Researcher: The target is a bacterial YbjN domain-containing protein, possibly a single domain of it: MLTFQRRVLIIVMNRFSRGESLMRGGKTLLGLFEDFLREQNWEWERVEGHNALRFAFKGDNGSWLCFVAAREEENQIVFYSVLEENVPEHKRIAMAELLTRANYGLVFGNFEMDFEDGELRFKTSLDGGDGEISPESIKPLLFGNILVMDKYLPGVHSLLHTDIAPKDALKLVETDENNEY

The starting binder is a nanobody: QVQLVESGGGLVQAGGSLRLSCAASRRASDVFVMAWFRQAPGKEREFVAKIKILTERTTYGDSVKGRFTISRDNAEYLVYLQMDSLKPEDTAVYYCAAALEDPSDSLPSTFDYWGQGTQVTVSS

A model of the two together, with the target as the first chain:
């Protein structure tokens, strides 16, 4: 009994708060992303207490967690592909070189690494400014991310698990089409 | 704006435990990182612990690793610091902090919002 009434109240309160920040058409930025994932027939979870989603993705070269965070009032949405394992401290300088080389020339998105905990991720983002973010912008935000993450994953893994130099790890994954994502 | 209020401080004997709480008095849905810092008299503010909201990854300062645990309750917008095996050198004012951007380090300057602090005193 109490659980049902509490869930209904929470839904109404969340809808009210998010409705005050909606840009156009009555749909939130997070809702646009949910609609796209539903069209792809992918499963996801809402992150409790945040305007964010998470889901697992399996690419050709491994699996990782994806996160979407939407800042409704700022009209901004960010997509993260996050490596499951942390980069160990003694590998972080070499990994920073690999990631910097991989980022150079990317048109959209970038790799990032937290030097304190070794979290490695690929970030794509969109700032709608005063305009309307189109549902068609969600596809490149997502696929421009996960495809690049998957492409570079073998190089990242080789650097983590062997003594390969960053430049050689990069050569494992780059082709004549290295600007694709 | 995010407003942060700490509670749970007090006097405890060495070897004892305390649990600090940090409540966001405003909705904190845009916060990426929550952290605890501490400051003893005449010393600089020291990093204690942080938790990343999206990935739930935690980081601890060397002096507290293995003794302190940061956690949160998303439904209540609460962050906790469980402090076990307390030592006199843990005596300080403890501050809750929040970052709207996901900072790459644990320096005080990278945090956007701060609580007023709660005193923890560990007696011999």

Where does it sit?

Modeller: Across a patch of target strands and their neighboring loops. Its CDR1 lies against target His50. CDR2 covers target Phe67 and Tyr80 and brings positive charges to an acidic cluster of Asp114, Glu116, Asp117 and Glu119. CDR3 meets target Arg71 and Arg121. Numbering is sequential along each chain and follows no antibody scheme. All structures and effects on binding are computed, with none tested by experiment.

Researcher: With the starting design as the reference, what does Lys52 to Trp in CDR2 do?

Modeller: It brings a large predicted loss. Lys52 forms salt bridges with target Asp114, Asp117 and Glu119, and with Trp the binder cannot be placed reliably. A bulky, neutral ring is probably a poor substitute for a positive charge among those acids.

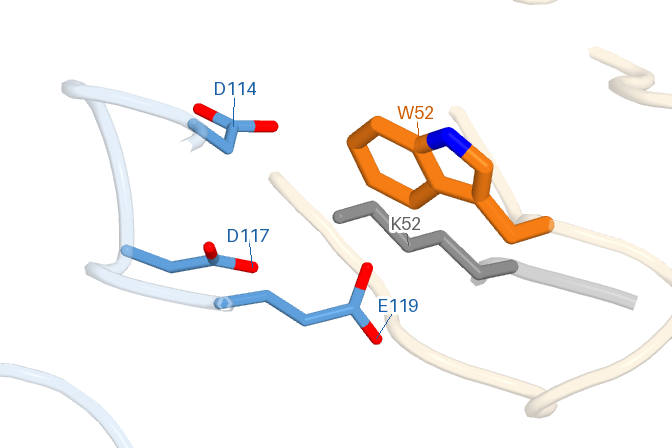
Binder Lys52 to Trp, with the old side chain in gray, the new in orange, and target Asp114, Asp117 and Glu119 in blue. Only one of the repeated predictions is pictured each time, with dashes for its possible hydrogen bonds; some don't hold up in repeat predictions, and the text doesn't count them.

Researcher: What about Val31 to Glu in CDR1 with Ser104 to His in CDR3?

Modeller: The pair is predicted to be tolerated, but is not kept. Residue 31 hydrogen-bonds to target His50 through its backbone, which Glu does too. Ser104's faint contact with target Asp114 and Glu116 disappears, as does the hydrogen bond from binder framework Tyr77 to the backbone of target Gly49.

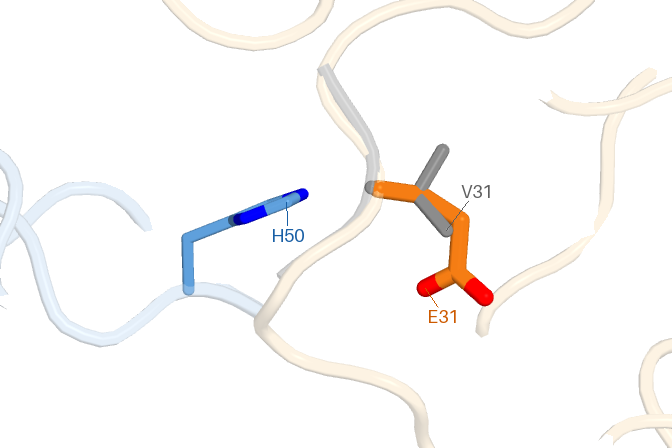
Binder Val31 to Glu beside target His50.

Researcher: And Lys52 to Asn with Thr55 to Ile, both in CDR2?

Modeller: That variant is far less likely to bind, by the model, and has no dependable pose. Asn removes the charge facing the acidic cluster, while Ile removes the hydroxyl available to bond with target Glu119. Losing Lys52 may again be the cause, though the mutations are not separated.

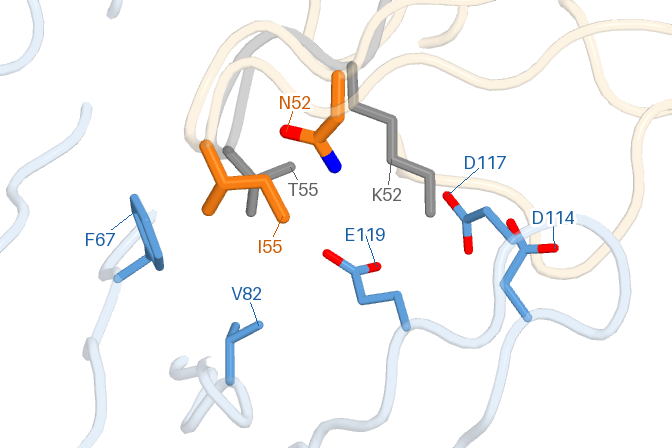
Binder Lys52 to Asn and Thr55 to Ile, with target Phe67, Val82, Asp114, Asp117 and Glu119.

Researcher: How does Ile53 to Leu in CDR2 fare?

Modeller: It is predicted to diminish binding. Either side chain rests against target His50, but binder Tyr77 loses its bond to target Gly49. That also happened in a tolerated variant, so the contacts leave this result unexplained.

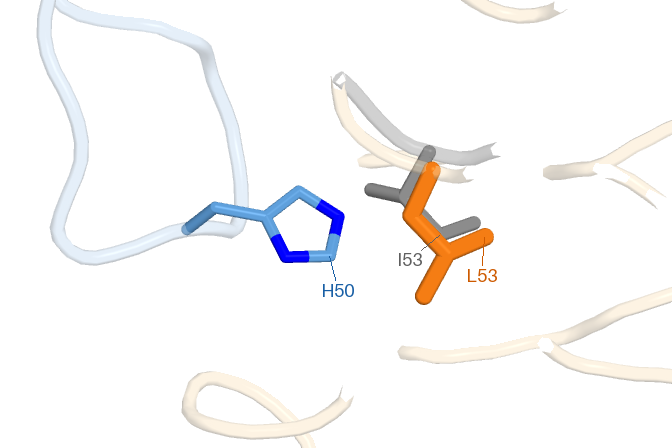
Binder Ile53 to Leu beside target His50.

Researcher: What happens with Asp105 to Leu in CDR3?

Modeller: It gives a predicted gain and becomes the reference. Both residues only graze target Glu116, so the benefit may come from removing a negative charge near the acidic cluster. It comes even though binder Asp102 now lies near target Asp114 and binder Tyr77 loses its hydrogen bond.

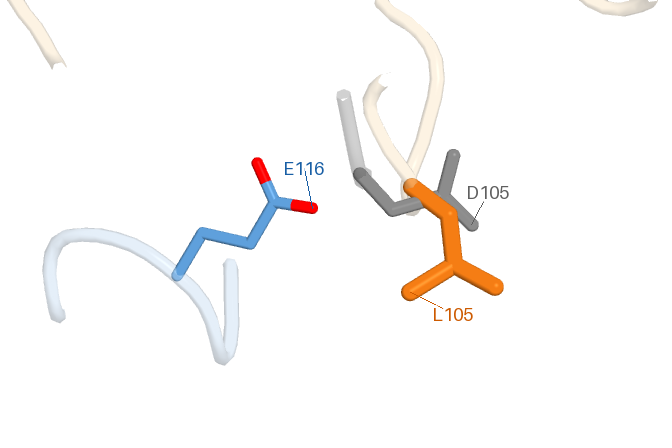
Binder Asp105 to Leu beside target Glu116.

Researcher: And Leu100 to Thr, also in CDR3?

Modeller: Predicted binding is about unchanged, so the reference stays. A backbone hydrogen bond to target Arg71 fades to a glancing contact. Binder Arg27 loses its salt bridge to target Glu73, and binder Ser29 its packing against target His50, suggesting that these contacts are dispensable.

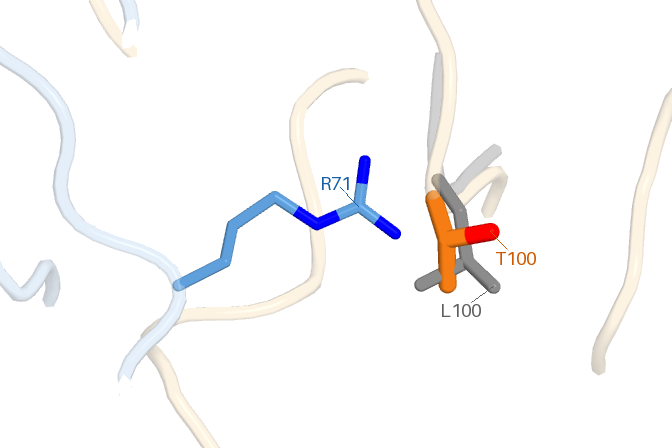
Binder Leu100 to Thr beside target Arg71.

Researcher: What does Phe32 to Glu in CDR1 do?

Modeller: It is predicted to be harmless, and is not carried forward. Phe lies against target His50 and Ala69, whereas Glu just brushes target Arg71 and Tyr80. Salt bridges from binder Arg27 and Asp102 also go. The contacts don't show why this costs so little.

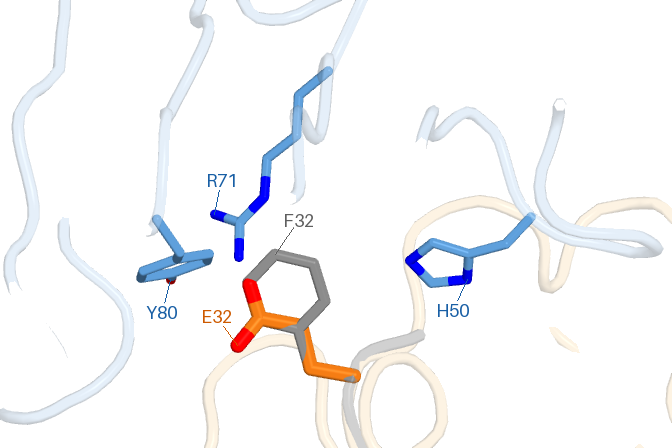
Binder Phe32 to Glu, with the old binder overlaid on the new pose, near target His50, Arg71 and Tyr80.

Researcher: And Leu54 to Arg in CDR2?

Modeller: That is predicted to be severely damaging. Leu54 nestles against target Phe67 and Tyr80, and with Arg no convincing complex emerges. Burying a charge against this nonpolar patch is probably costly.

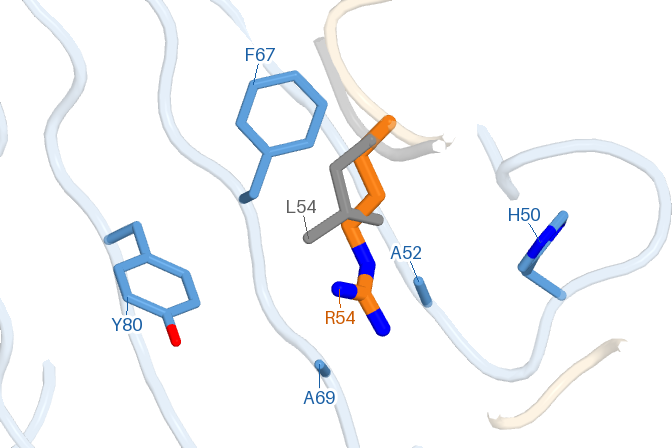
Binder Leu54 to Arg among target His50, Ala52, Phe67, Ala69 and Tyr80.

Researcher: What about Phe32 to Tyr together with Leu100 to Lys?

Modeller: The pair is predicted to boost binding and joins Leu105 in the reference. Tyr keeps the ring against target His50 and Ala69, while Lys100 gives up the backbone bond to target Arg71 and has no lasting contact. Binder Tyr77 regains its hydrogen bond and binder Thr55 presses against target Glu119, while binder Arg27 and Ser29 lose contacts. This variant alone cannot divide the credit.

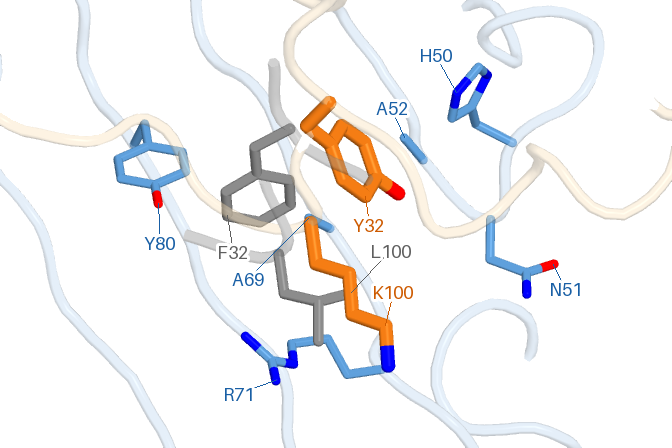
Binder Phe32 to Tyr and Leu100 to Lys, with target His50, Ala69, Arg71 and Tyr80.

Researcher: How does Arg57 to Ile in CDR2 compare?

Modeller: It is predicted to be tolerated, leaving the reference as it is. Arg57 hydrogen-bonds to target Asn86 and the backbone of Leu83 and Glu84, and forms a salt bridge with target Glu119. Ile retains only packing against target Asp117 and Glu119. Binder Asp102 gains a salt bridge to target Arg121 and moves clear of target Asp114, which may compensate.

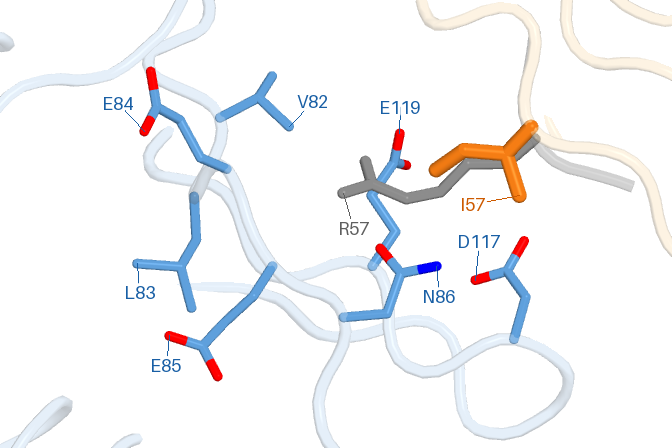
Binder Arg57 to Ile, with target Leu83, Glu84, Asn86, Asp117 and Glu119.

Researcher: And Ser104 to Pro in CDR3?

Modeller: This variant is more likely to bind, by the model, and becomes the reference. Ser skims target Glu116, and Pro makes no persistent contact. Elsewhere, salt bridges form from binder Lys50 to target Asp114 and from binder Asp102 to target Arg121, and Asp102 no longer crowds Asp114. Proline restricts the backbone, so it may hold the loop in a useful shape.

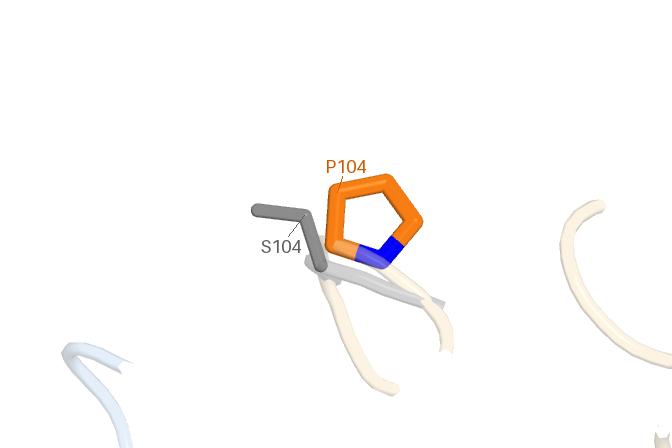
Binder Ser104 to Pro, with no target residue near enough to draw.

Researcher: What does Leu54 to Phe do?

Modeller: The result is a predicted loss. Leu touches target Val47, Phe67 and Tyr80. Phe trades Tyr80 for target Ala52 and Ala69, and binder Thr55 comes away from target Val82. Fit seems to matter here as well as nonpolar character.

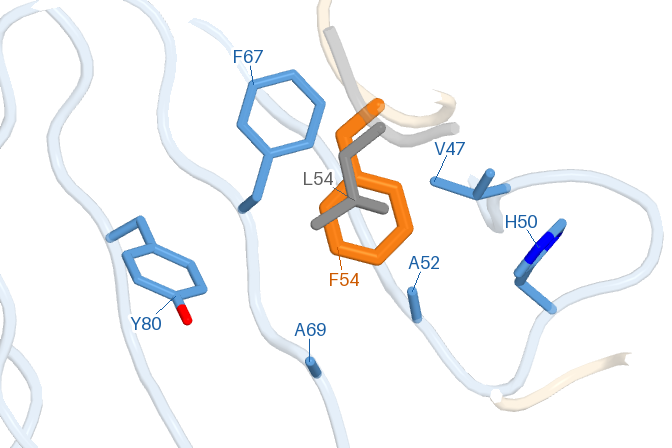
Binder Leu54 to Phe among target Val47, Ala52, Phe67, Ala69 and Tyr80.

Researcher: And Tyr32 to Phe, restoring the starting residue?

Modeller: It is predicted to be harmful. The ring stays on target His50 but shifts from target Ala69 to Ala52, and a new salt bridge from binder Lys100 to target Glu74 does not rescue it. This isolates a benefit of Tyr's hydroxyl in the current reference, though no hydrogen bond explains it.

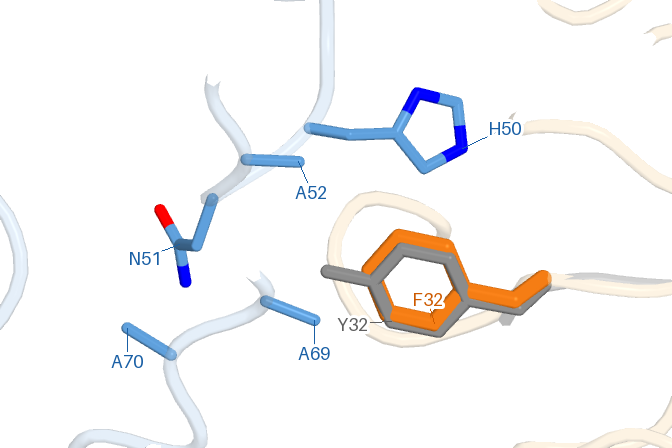
Binder Tyr32 to Phe near target His50, Ala52 and Ala69.

Researcher: What about Tyr32 to Thr?

Modeller: By the model, that variant is less likely to bind. The short side chain loses the packing against target His50 and Ala69, although binder Ala28 gains a backbone bond to His50. Since Glu could replace Phe earlier, the advantage seems particular to Tyr, beyond simply having a ring.

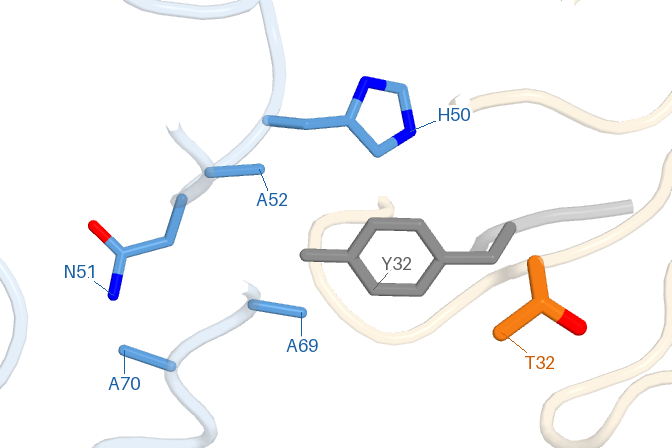
Binder Tyr32 to Thr near target His50, Ala52 and Ala69.

Researcher: How about Arg57 to Tyr with Thr59 to Val, both in CDR2?

Modeller: Together they are predicted to diminish binding. Tyr keeps a hydrogen bond to target Asn86 but loses those to the target backbone, along with the salt bridge to target Glu119. Val sits against target Glu116 and Asp117, which Thr hardly reaches, and binder Asp102 parts from target Arg121. As Ile57 was tolerated, losing Arg is an incomplete explanation, and either mutation could be responsible.

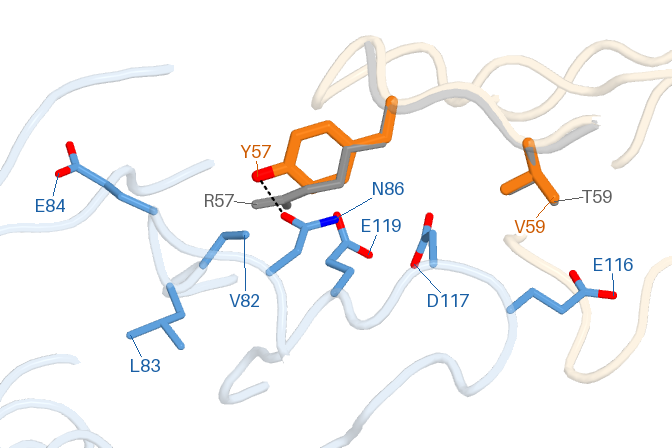
Binder Arg57 to Tyr and Thr59 to Val, with target Leu83, Glu84, Asn86, Glu116, Asp117 and Glu119.

Researcher: And Thr55 to Ser?

Modeller: It is predicted to be harmless, with no gain, so Thr stays. Ser preserves the hydrogen bond to target Glu119 while shedding contact with target Phe67 and Val82, and binder Arg57 settles against target Asp117. Thr's methyl group appears optional.

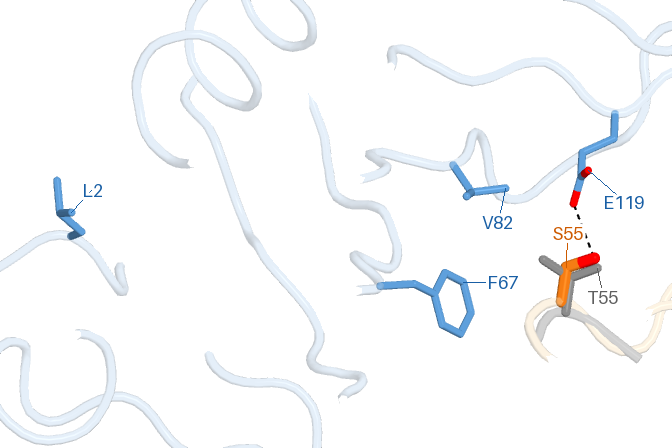
Binder Thr55 to Ser, with target Phe67, Val82 and Glu119.

Researcher: What about Tyr32 to Phe combined with Glu56 to Asp in CDR2?

Modeller: The combination is predicted to be damaging. Phe still meets target His50 and Ala69, neither acid at binder position 56 holds a contact, and binder Thr55 loses touch with target Val82. The result matches Tyr32 to Phe alone, so Asp56 need not be the cause.

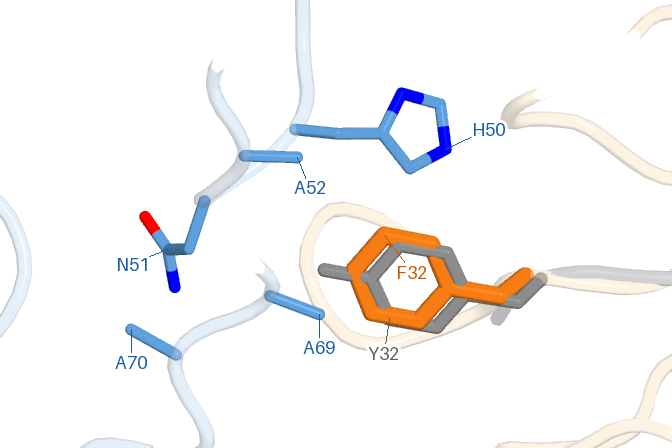
Binder Tyr32 to Phe beside target His50, Ala52 and Ala69.

Researcher: Which design comes out best overall?

Modeller: The one carrying Phe32 to Tyr, Leu100 to Lys, Ser104 to Pro and Asp105 to Leu. It shows a large predicted gain over the start, and its interface is modelled with confidence. Its sequence is: QVQLVESGGGLVQAGGSLRLSCAASRRASDVYVMAWFRQAPGKEREFVAKIKILTERTTYGDSVKGRFTISRDNAEYLVYLQMDSLKPEDTAVYYCAAAKEDPPLSLPSTFDYWGQGTQVTVSS

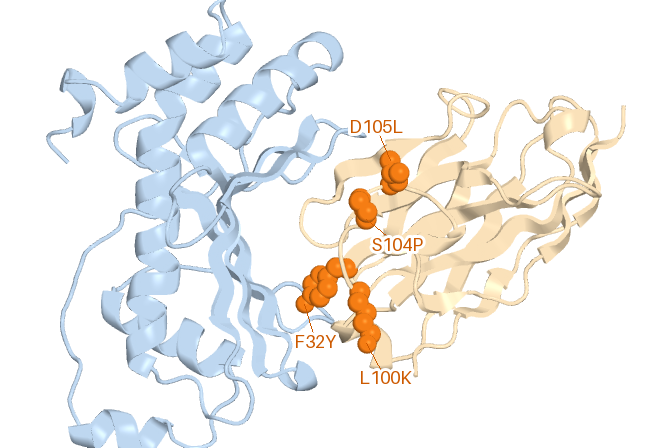
The final complex, with the target in pale blue, the binder in pale orange and the side chains that differ from the start as orange spheres.

Researcher: So what does this target want from a binder?

Modeller: In CDR2, the predictions favor a positive Lys52 facing the target's acidic cluster, supported by Lys50. They favor Ile53 against target His50 and a medium-sized, nonpolar Leu54 against target Val47, Phe67 and Tyr80. Either Thr or Ser at binder position 55 supplies a hydroxyl for target Glu119, and position 57 accepts Arg or Ile. In CDR1, they prefer Tyr32 against target His50 and Ala69.

In CDR3, Glu101 and Asp102 pair with target Arg71 and Arg121, and Ser106 bonds to target Glu116, though no variant tests these positions. The predictions favor Pro at binder position 104 and uncharged Leu over Asp at 105, despite little direct contact. They argue against replacing binder Lys52, putting Leu at 53, adding charge or bulk at 54, exchanging Tyr32 for Phe or Thr, and combining Tyr57 with Val59.